Scientist: The target is 50S ribosomal protein L25 from Staphylococcus aureus. Its site consists mostly of strands, with adjoining loops and a little helix.

The target sequence is: MASLKSIIRQGKQTRSDLKQLRKSGKVPAVVYGYGTKNVSVKVDEVEFIKVIREVGRNGVIELGVGSKTIKVMVADYQFDPLKNQITHIDFLAINMSEDVLLKYQFN

The starting design, a 71-residue minibinder, is: DDDEEREAQRKLKRIVRKIFRRFQRLVREGAPRREIRRLARFLLEAIENSPVGQSPEFQRIAAELRRVLAQ

Folding the sequences together gives this model.
Amino acid sequence: MASLKSIIRQGKQTRSDLKQLRKSGKVPAVVYGYGTKNVSVKVDEVEFIKVIREVGRNGVIELGVGSKTIKVMVADYQFDPLKNQITHIDFLAINMSEDVLLKYQFN
Amino acid sequence: DDDEEREAQRKLKRIVRKIFRRFQRLVREGAPRREIRRLARFLLEAIENSPVGQSPEFQRIAAELRRVLAQ
């Protein structure tokens, strides 16, 4: 099991916002899991690749979200072969703290 | 709002189905037993900890995962 840090993305991001995010070496991602809500985050692309090499495509990742750590697995990711870049990640979570989800879903 | 929550649940179901298809592929291809069981345990826990686990579709998926884990 390997760790990966993330930063929560609040509010709606435009296509331009996401392009700038990717330009800075981050990958936009969504965590699906507990309850009816999801959490938008961003992760470092290089660190994501290292984690996947360490634990494999089907490995469990400890994802840091704010001050909490949640267990996730990569459900899918999108790759742009022209830019040689991961452009989006979907994570599936278990044992996600309801407090974290409620805080970021009700603003 | 209710529309946003319904969309999130639809996306969660899609995500669970994707991982289940990957599980089925690993079984068909004879992947290492540890890898198959890791995926099964993770997916089973995700289904059981969410409202989607009440649907007949995901109850059937959970039953299959349990069968594999009992072997």
């Amino acid at each position: 099991m390997a760790s990966l840090k993330s930063i929560i993305r609040q509010g709606k991001q435009t296509r331009s916002d996401l392009k700038q995010l990717r330009k800075s070496g981050k990958v936009p991602a969504v965590v699906y899991g507990y309850g009816t809500k999801n959490v938008s985050v961003k992760v470092d692309e290089v660190e994501f690749i290292k984690v996947i090499r360490e634990v494999g495509r089907n490995g469990v990742i400890e994802l840091g979200v704010g001050s909490k750590t949640i267990k996730v697995m990569v459900a899918d990711y999108q790759f742009d072969p022209l830019k040689n870049q991961i452009t989006h990640i979907d994570f599936l979570a278990i044992n996600m703290s309801e407090d974290v989800l409620l805080k970021y879903q009700f603003n | 709002d209710d529309d946003e929550e319904r969309e999130a649940q639809r996306k969660l179901k899609r995500i669970v189905r994707k991982i289940f298809r990957r599980f089925q592929r690993l079984v068909r291809e004879g992947a290492p037993r540890r890898e198959i069981r890791r995926l099964a345990r993770f997916l089973l826990e995700a289904i059981e900890n969410s409202p989607v686990g009440q649907s007949p579709e995901f109850q059937r998926i959970a039953a299959e995962l349990r069968r594999v884990l009992a072997q």

How should I read the outcomes?

Colleague: All structures and binding outcomes here are computational estimates, and none has been measured. Each variant is built on the running best and compared with it, and substitutions always refer to the binder.

Scientist: What happens with R22->I/R38->G/L43->Y?

Colleague: Predicted affinity falls sharply. In the starting binder, R22 on helix 1 hydrogen-bonds to target N58 and the backbone of V74 and A75. On helix 2, R38 rests against target V60 and L43 grazes target L92. The variant has no reliable bound structure, and the blame cannot be divided among its substitutions.

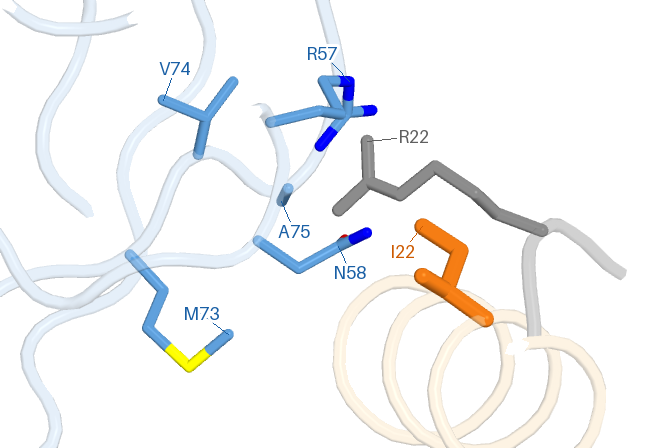
R22->I near target N58, V74 and A75, with the old side chain gray, the new one orange and target residues blue. Here and below, any dashes link polar atoms that lie close in one sampled model; the text counts only contacts that most of the models share.

Scientist: What about E29->S?

Colleague: Predicted affinity is essentially unchanged, so glutamate stays. Neither side chain makes lasting contact with the target from this helix 1 position, which probably explains the indifference.

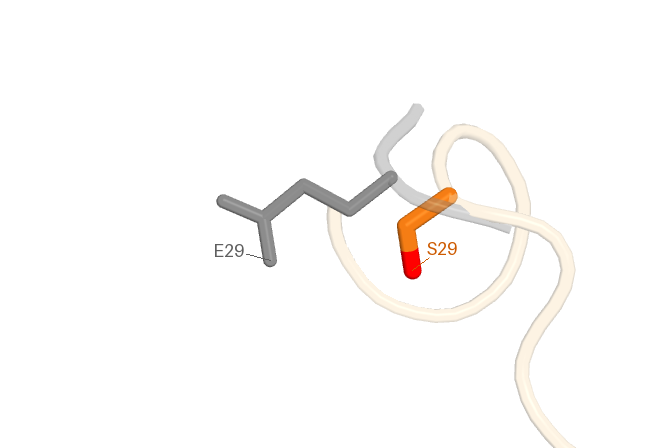
E29->S, with no target residue near enough to draw.

Scientist: How does R22->Q fare?

Colleague: There is a large fall in predicted affinity. Glutamine removes a positive charge near target R57, but it only brushes target N58 and loses arginine's hydrogen bonds. In this setting, the shorter side chain seems unable to reach those partners well.

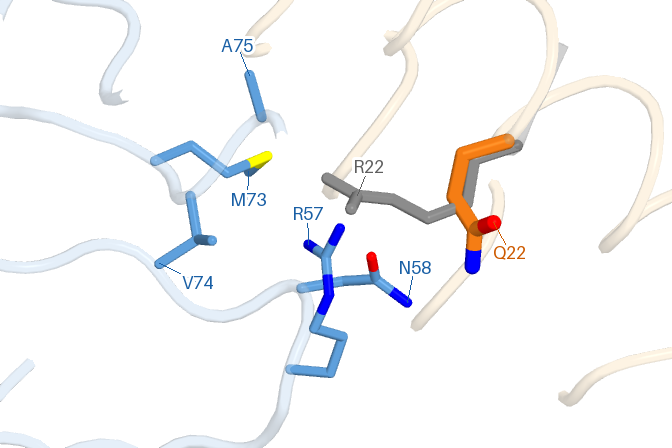
R22->Q beside target R57, N58, V74 and A75.

Scientist: And K18->Y?

Colleague: Predicted affinity falls. Binder K18, on helix 1, forms a salt bridge with target D76, whereas tyrosine lies against target A75 and D76. Contact from a neutral ring apparently does not make up for the charge pair.

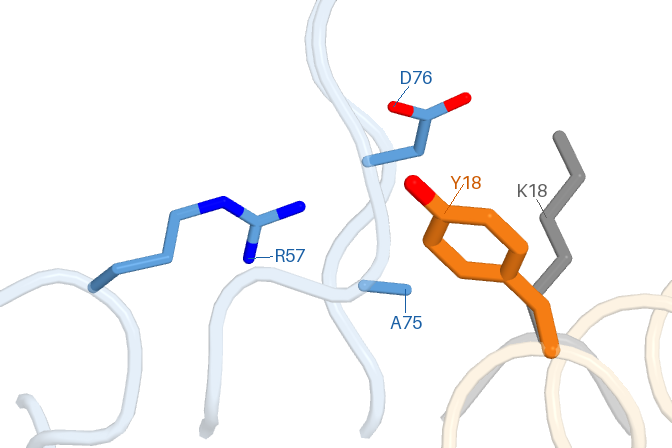
K18->Y with target R57, A75 and D76.

Scientist: What does Q9->R do?

Colleague: It leaves predicted affinity about level and is not kept. Neither residue steadily engages the target from this part of helix 1. Binder R22 loses its hydrogen bond to the target A75 backbone, at no evident cost.

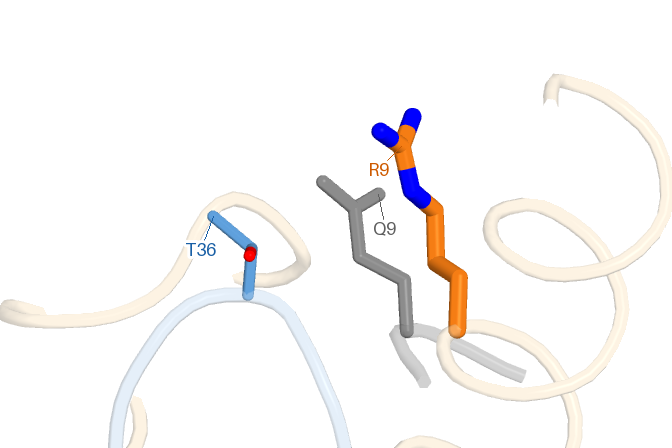
Q9->R near target T36.

Scientist: What comes of L12->F/R22->M/R38->F?

Colleague: Predicted affinity falls steeply. Beforehand, binder L12 on helix 1 touches target Y32 and G33, R22 supplies hydrogen bonds, and R38 meets target V60. Afterwards, the binder cannot be placed with confidence. Methionine's inability to replace those bonds may matter, but no substitution is isolated here.

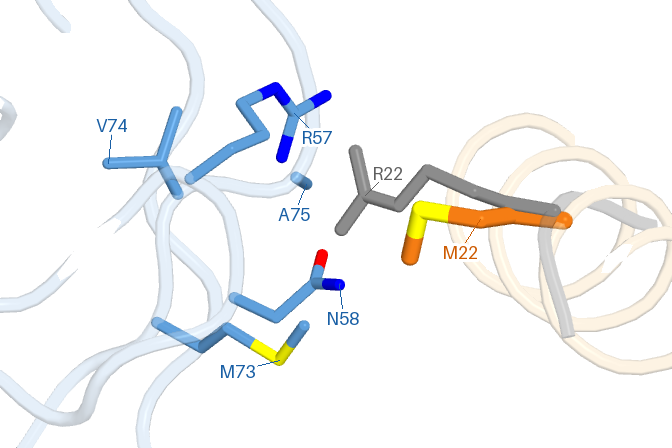
R22->M beside target N58, V74 and A75.

Scientist: How about R22->K?

Colleague: Predicted affinity falls. Lysine preserves the charge and the hydrogen bonds to target N58 and the V74 backbone, but lacks the bond to target A75. That bond also disappears harmlessly with Q9->R, so its loss is an incomplete explanation. Arginine's broader contact with target N58 may contribute.

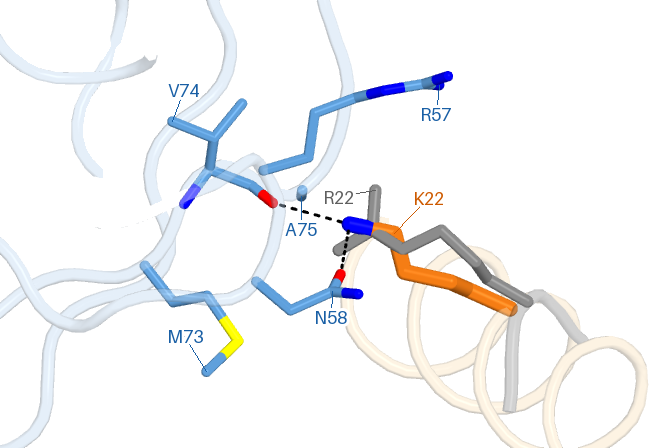
R22->K with target N58, V74 and A75.

Scientist: What is the result of K13->R/E35->V/A46->V?

Colleague: Predicted affinity falls a long way. Binder K13, on helix 1, has no regular target partner, while on helix 2, E35 hydrogen-bonds to target N58 and A46 sits against target L92. The valines might remove that bond and crowd a tight spot, but there is no dependable model of this complex to show it.

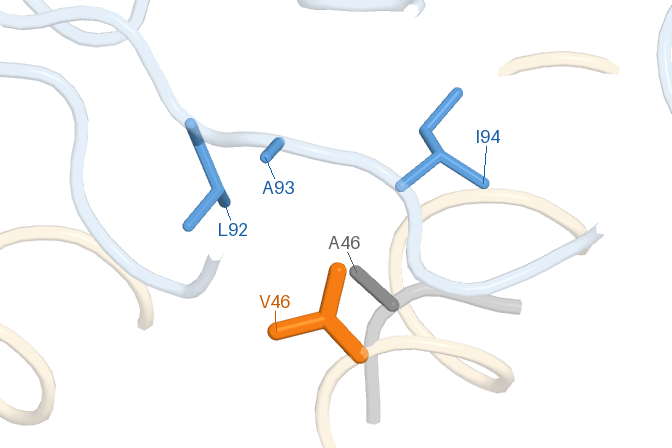
A46->V near target L92, A93 and I94.

Scientist: And R22->L?

Colleague: It brings a large fall in predicted affinity, so the starting design remains the running best. No trustworthy binding arrangement emerges. Leucine's side chain cannot hydrogen-bond to target N58 or the nearby backbone as arginine does, which suggests this spot needs a polar partner.

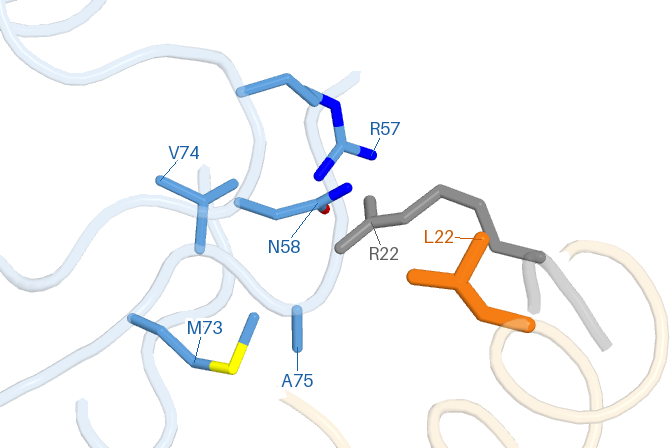
R22->L beside target R57, N58, V74 and A75.

Scientist: What happens with L12->F?

Colleague: Predicted affinity rises, and this variant becomes the running best. Phenylalanine retains leucine's contacts with target Y32 and G33 and also reaches G35 and L92. The larger ring probably covers this partly hydrophobic patch more fully. The fall with L12->F/R22->M/R38->F therefore likely comes from the accompanying substitutions.

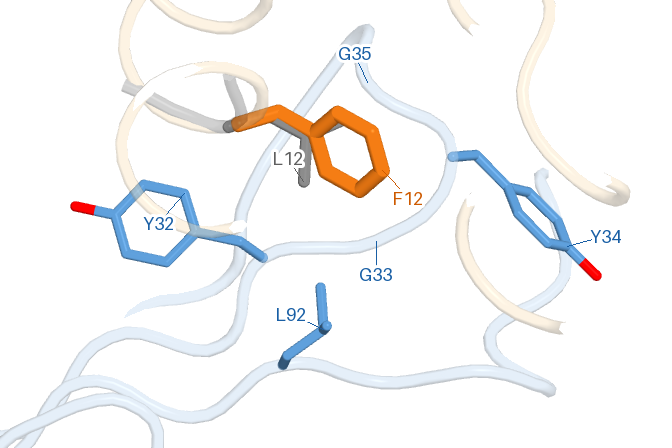
L12->F among target Y32, G33, G35 and L92.

Scientist: How does I19->V/R22->Q/R41->Q fare?

Colleague: Predicted affinity rises, and all three substitutions carry forward. On helix 1, V19 keeps isoleucine's contacts with target A75 and L92. Binder Q22 gives up the bond to the target V74 backbone, but hydrogen-bonds to target R57 and N58 without arginine's like charge. Position 41, on helix 2, has no stable target contact before or after.

Since R22->Q alone does so poorly in the starting design, context evidently matters. Perhaps the smaller V19, or F12, lets glutamine settle within reach of its partners, but no single substitution can take the credit.

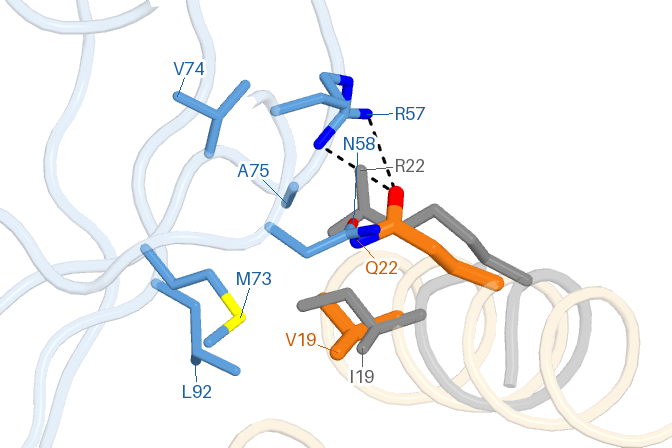
R22->Q and I19->V with target R57, N58, A75 and L92.

Scientist: What about R38->Q?

Colleague: Predicted affinity holds roughly steady, and arginine stays. Glutamine keeps the contact with target V60 and adds a hydrogen bond to the backbone of target N58, a residue that binder L39 now touches too. The added contacts bring no clear benefit.

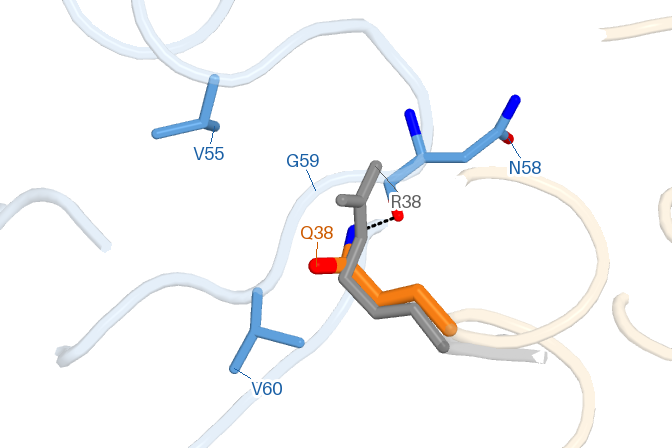
R38->Q near target N58, G59 and V60.

Scientist: What does L43->H do?

Colleague: Predicted affinity falls sharply. Both side chains only skim target L92, so direct contact explains little, but binder V19 loses its hold on that residue. The more polar histidine may disturb the way the binder's helices fit together.

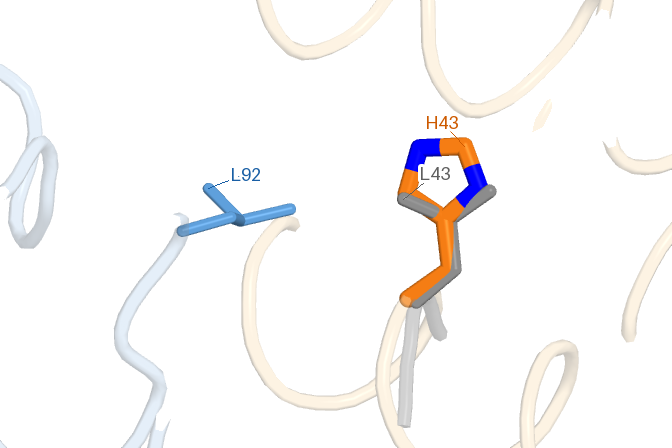
L43->H beside target L92.

Scientist: And A8->N/K11->W/Q22->D?

Colleague: The fall in predicted affinity is large. On helix 1, N8 hydrogen-bonds to target N38, where alanine merely grazes target T36 and K37, and W11 keeps lysine's contact with target Y32. Binder D22 loses glutamine's bonds to target R57 and N58, while binder K18 ends up near the like charge of R57. Aspartate may be too short despite its attractive charge, though the other substitutions could share the blame.

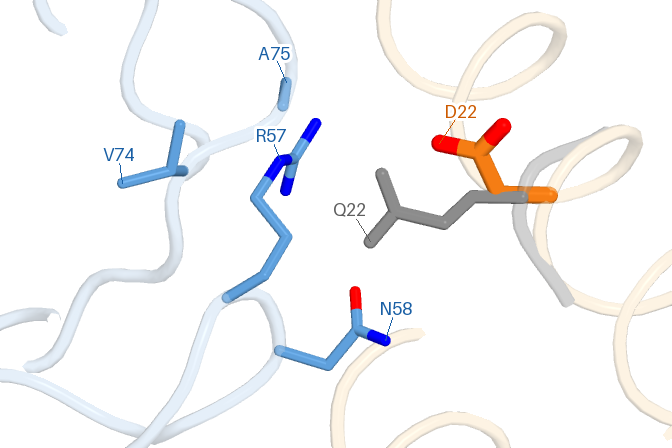
Q22->D with target R57, N58, V74 and A75.

Scientist: What comes of V19->S/F42->L/A46->Y?

Colleague: Predicted affinity falls steeply. In the running best, F42 on helix 2 nestles among target V60, K71, V72, M73, L92, A93 and I94, while binder V19 and A46 both meet target L92. The variant docks differently: L42 lies against target E98, V100 and L101, and S19 hardly reaches L101. Binder Y46 contacts target Y34, I94 and L101 and hydrogen-bonds to the N95 backbone. Together, the changes seem to undo the original hydrophobic fit.

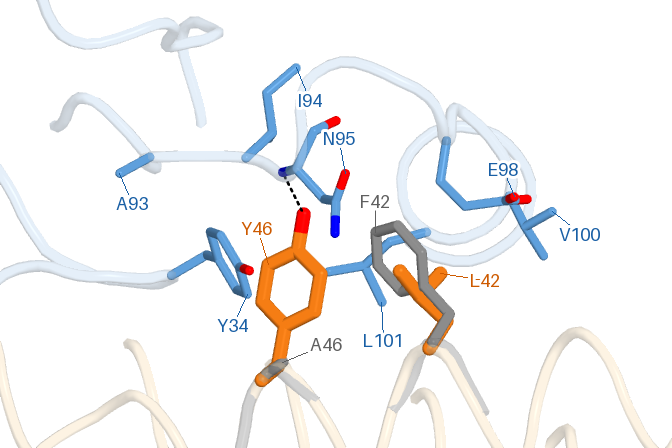
F42->L and A46->Y near target Y34, I94, N95 and L101, with the old binder laid onto the new pose.

Scientist: How about F42->M?

Colleague: Predicted affinity falls heavily. The binder shifts, leaving methionine against target N58, M73, I94 and M96. New contacts form toward the target's C-terminal end, but binder I15 parts from target A75, V19 from target L92, and Q22 loses its bond to target R57. The flat, rigid phenylalanine ring probably positions the whole interface in a way a flexible chain cannot.

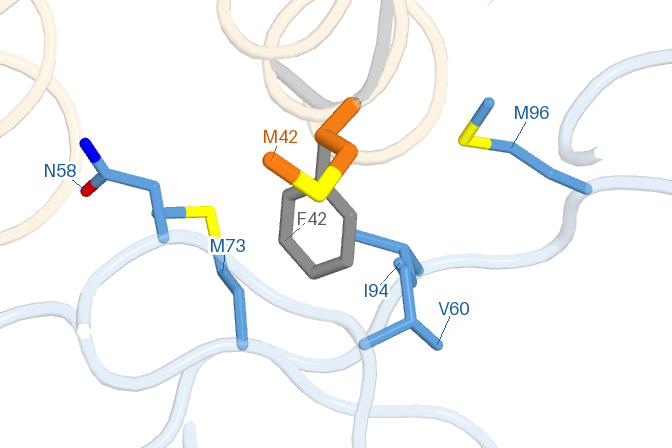
F42->M near target N58, M73, I94 and M96, with the old binder laid onto the new pose.

Scientist: What is the result of K11->E/K18->I/F42->Q?

Colleague: Predicted affinity again falls a long way. Binder E11 stays against target Y32 and gains a hydrogen bond to target N38, while I18 touches target D76 without the salt bridge. Binder Q42 bonds to the target N58 backbone but keeps only V60 and I94 of the ring's partners. Binder I15, V19 and Q22 suffer the same losses as with F42->M. That points toward the missing ring, though the lost salt bridge may contribute.

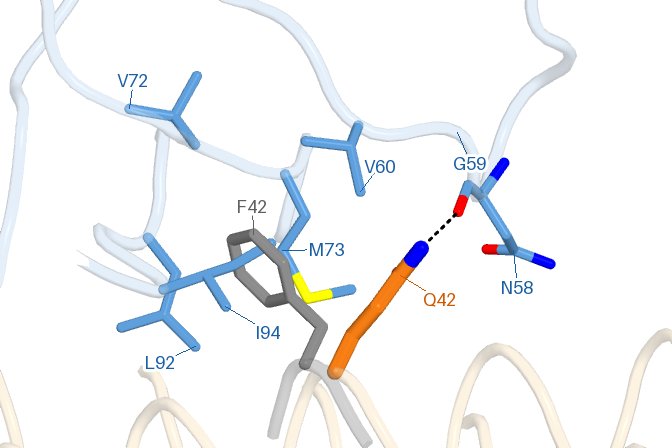
F42->Q among target N58, V60, M73 and I94.

Scientist: What happens with L39->V?

Colleague: Predicted affinity rises, making this the running best. On helix 2, leucine contacts target M73, whereas valine touches both M73 and N58. A smaller side chain gaining a neighbor suggests that it lets the helix sit more snugly against the target loop.

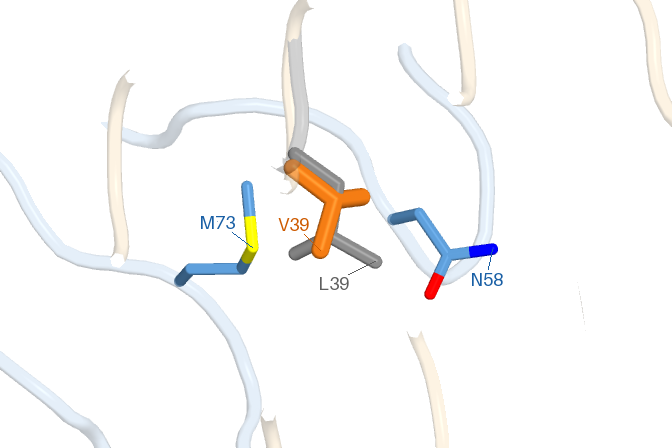
L39->V beside target N58 and M73.

Scientist: Which design is best overall?

Colleague: The one carrying L12->F/I19->V/R22->Q/L39->V/R41->Q. Its predicted affinity is far above the starting design's, and its interface is modelled with confidence.

Its sequence is: DDDEEREAQRKFKRIVRKVFRQFQRLVREGAPRREIRRVAQFLLEAIENSPVGQSPEFQRIAAELRRVLAQ

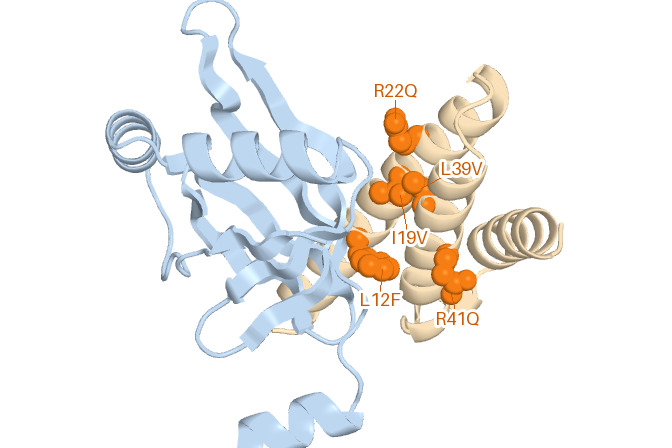
The whole final complex, with the target pale blue, the binder pale orange and side chains that differ from the start as orange spheres.

Scientist: What does this target want from a binder?

Colleague: The predictions favor a hydrophobic center with phenylalanine at binder position 42, against target V60, M73, L92 and I94, and another at position 12, by target Y32 and G33. Around them, compact nonpolar side chains fit: binder I15, V19 and A46 cover target L92, and V39 meets target M73 and N58. Of those four, only V39 is supported by a single substitution.

At the edges, they favor lysine at binder position 18, which pairs with target D76 and D90 in the final model, and hydrogen-bond partners for target N58, supplied by binder Q22, E35 and R38. Position 22 depends on its surroundings, with arginine preferred in the starting design and glutamine succeeding only alongside other changes.

They disfavor replacing binder F42, trading the K18 salt bridge for a neutral contact, putting histidine at position 43, or placing a hydrophobic side chain at position 22.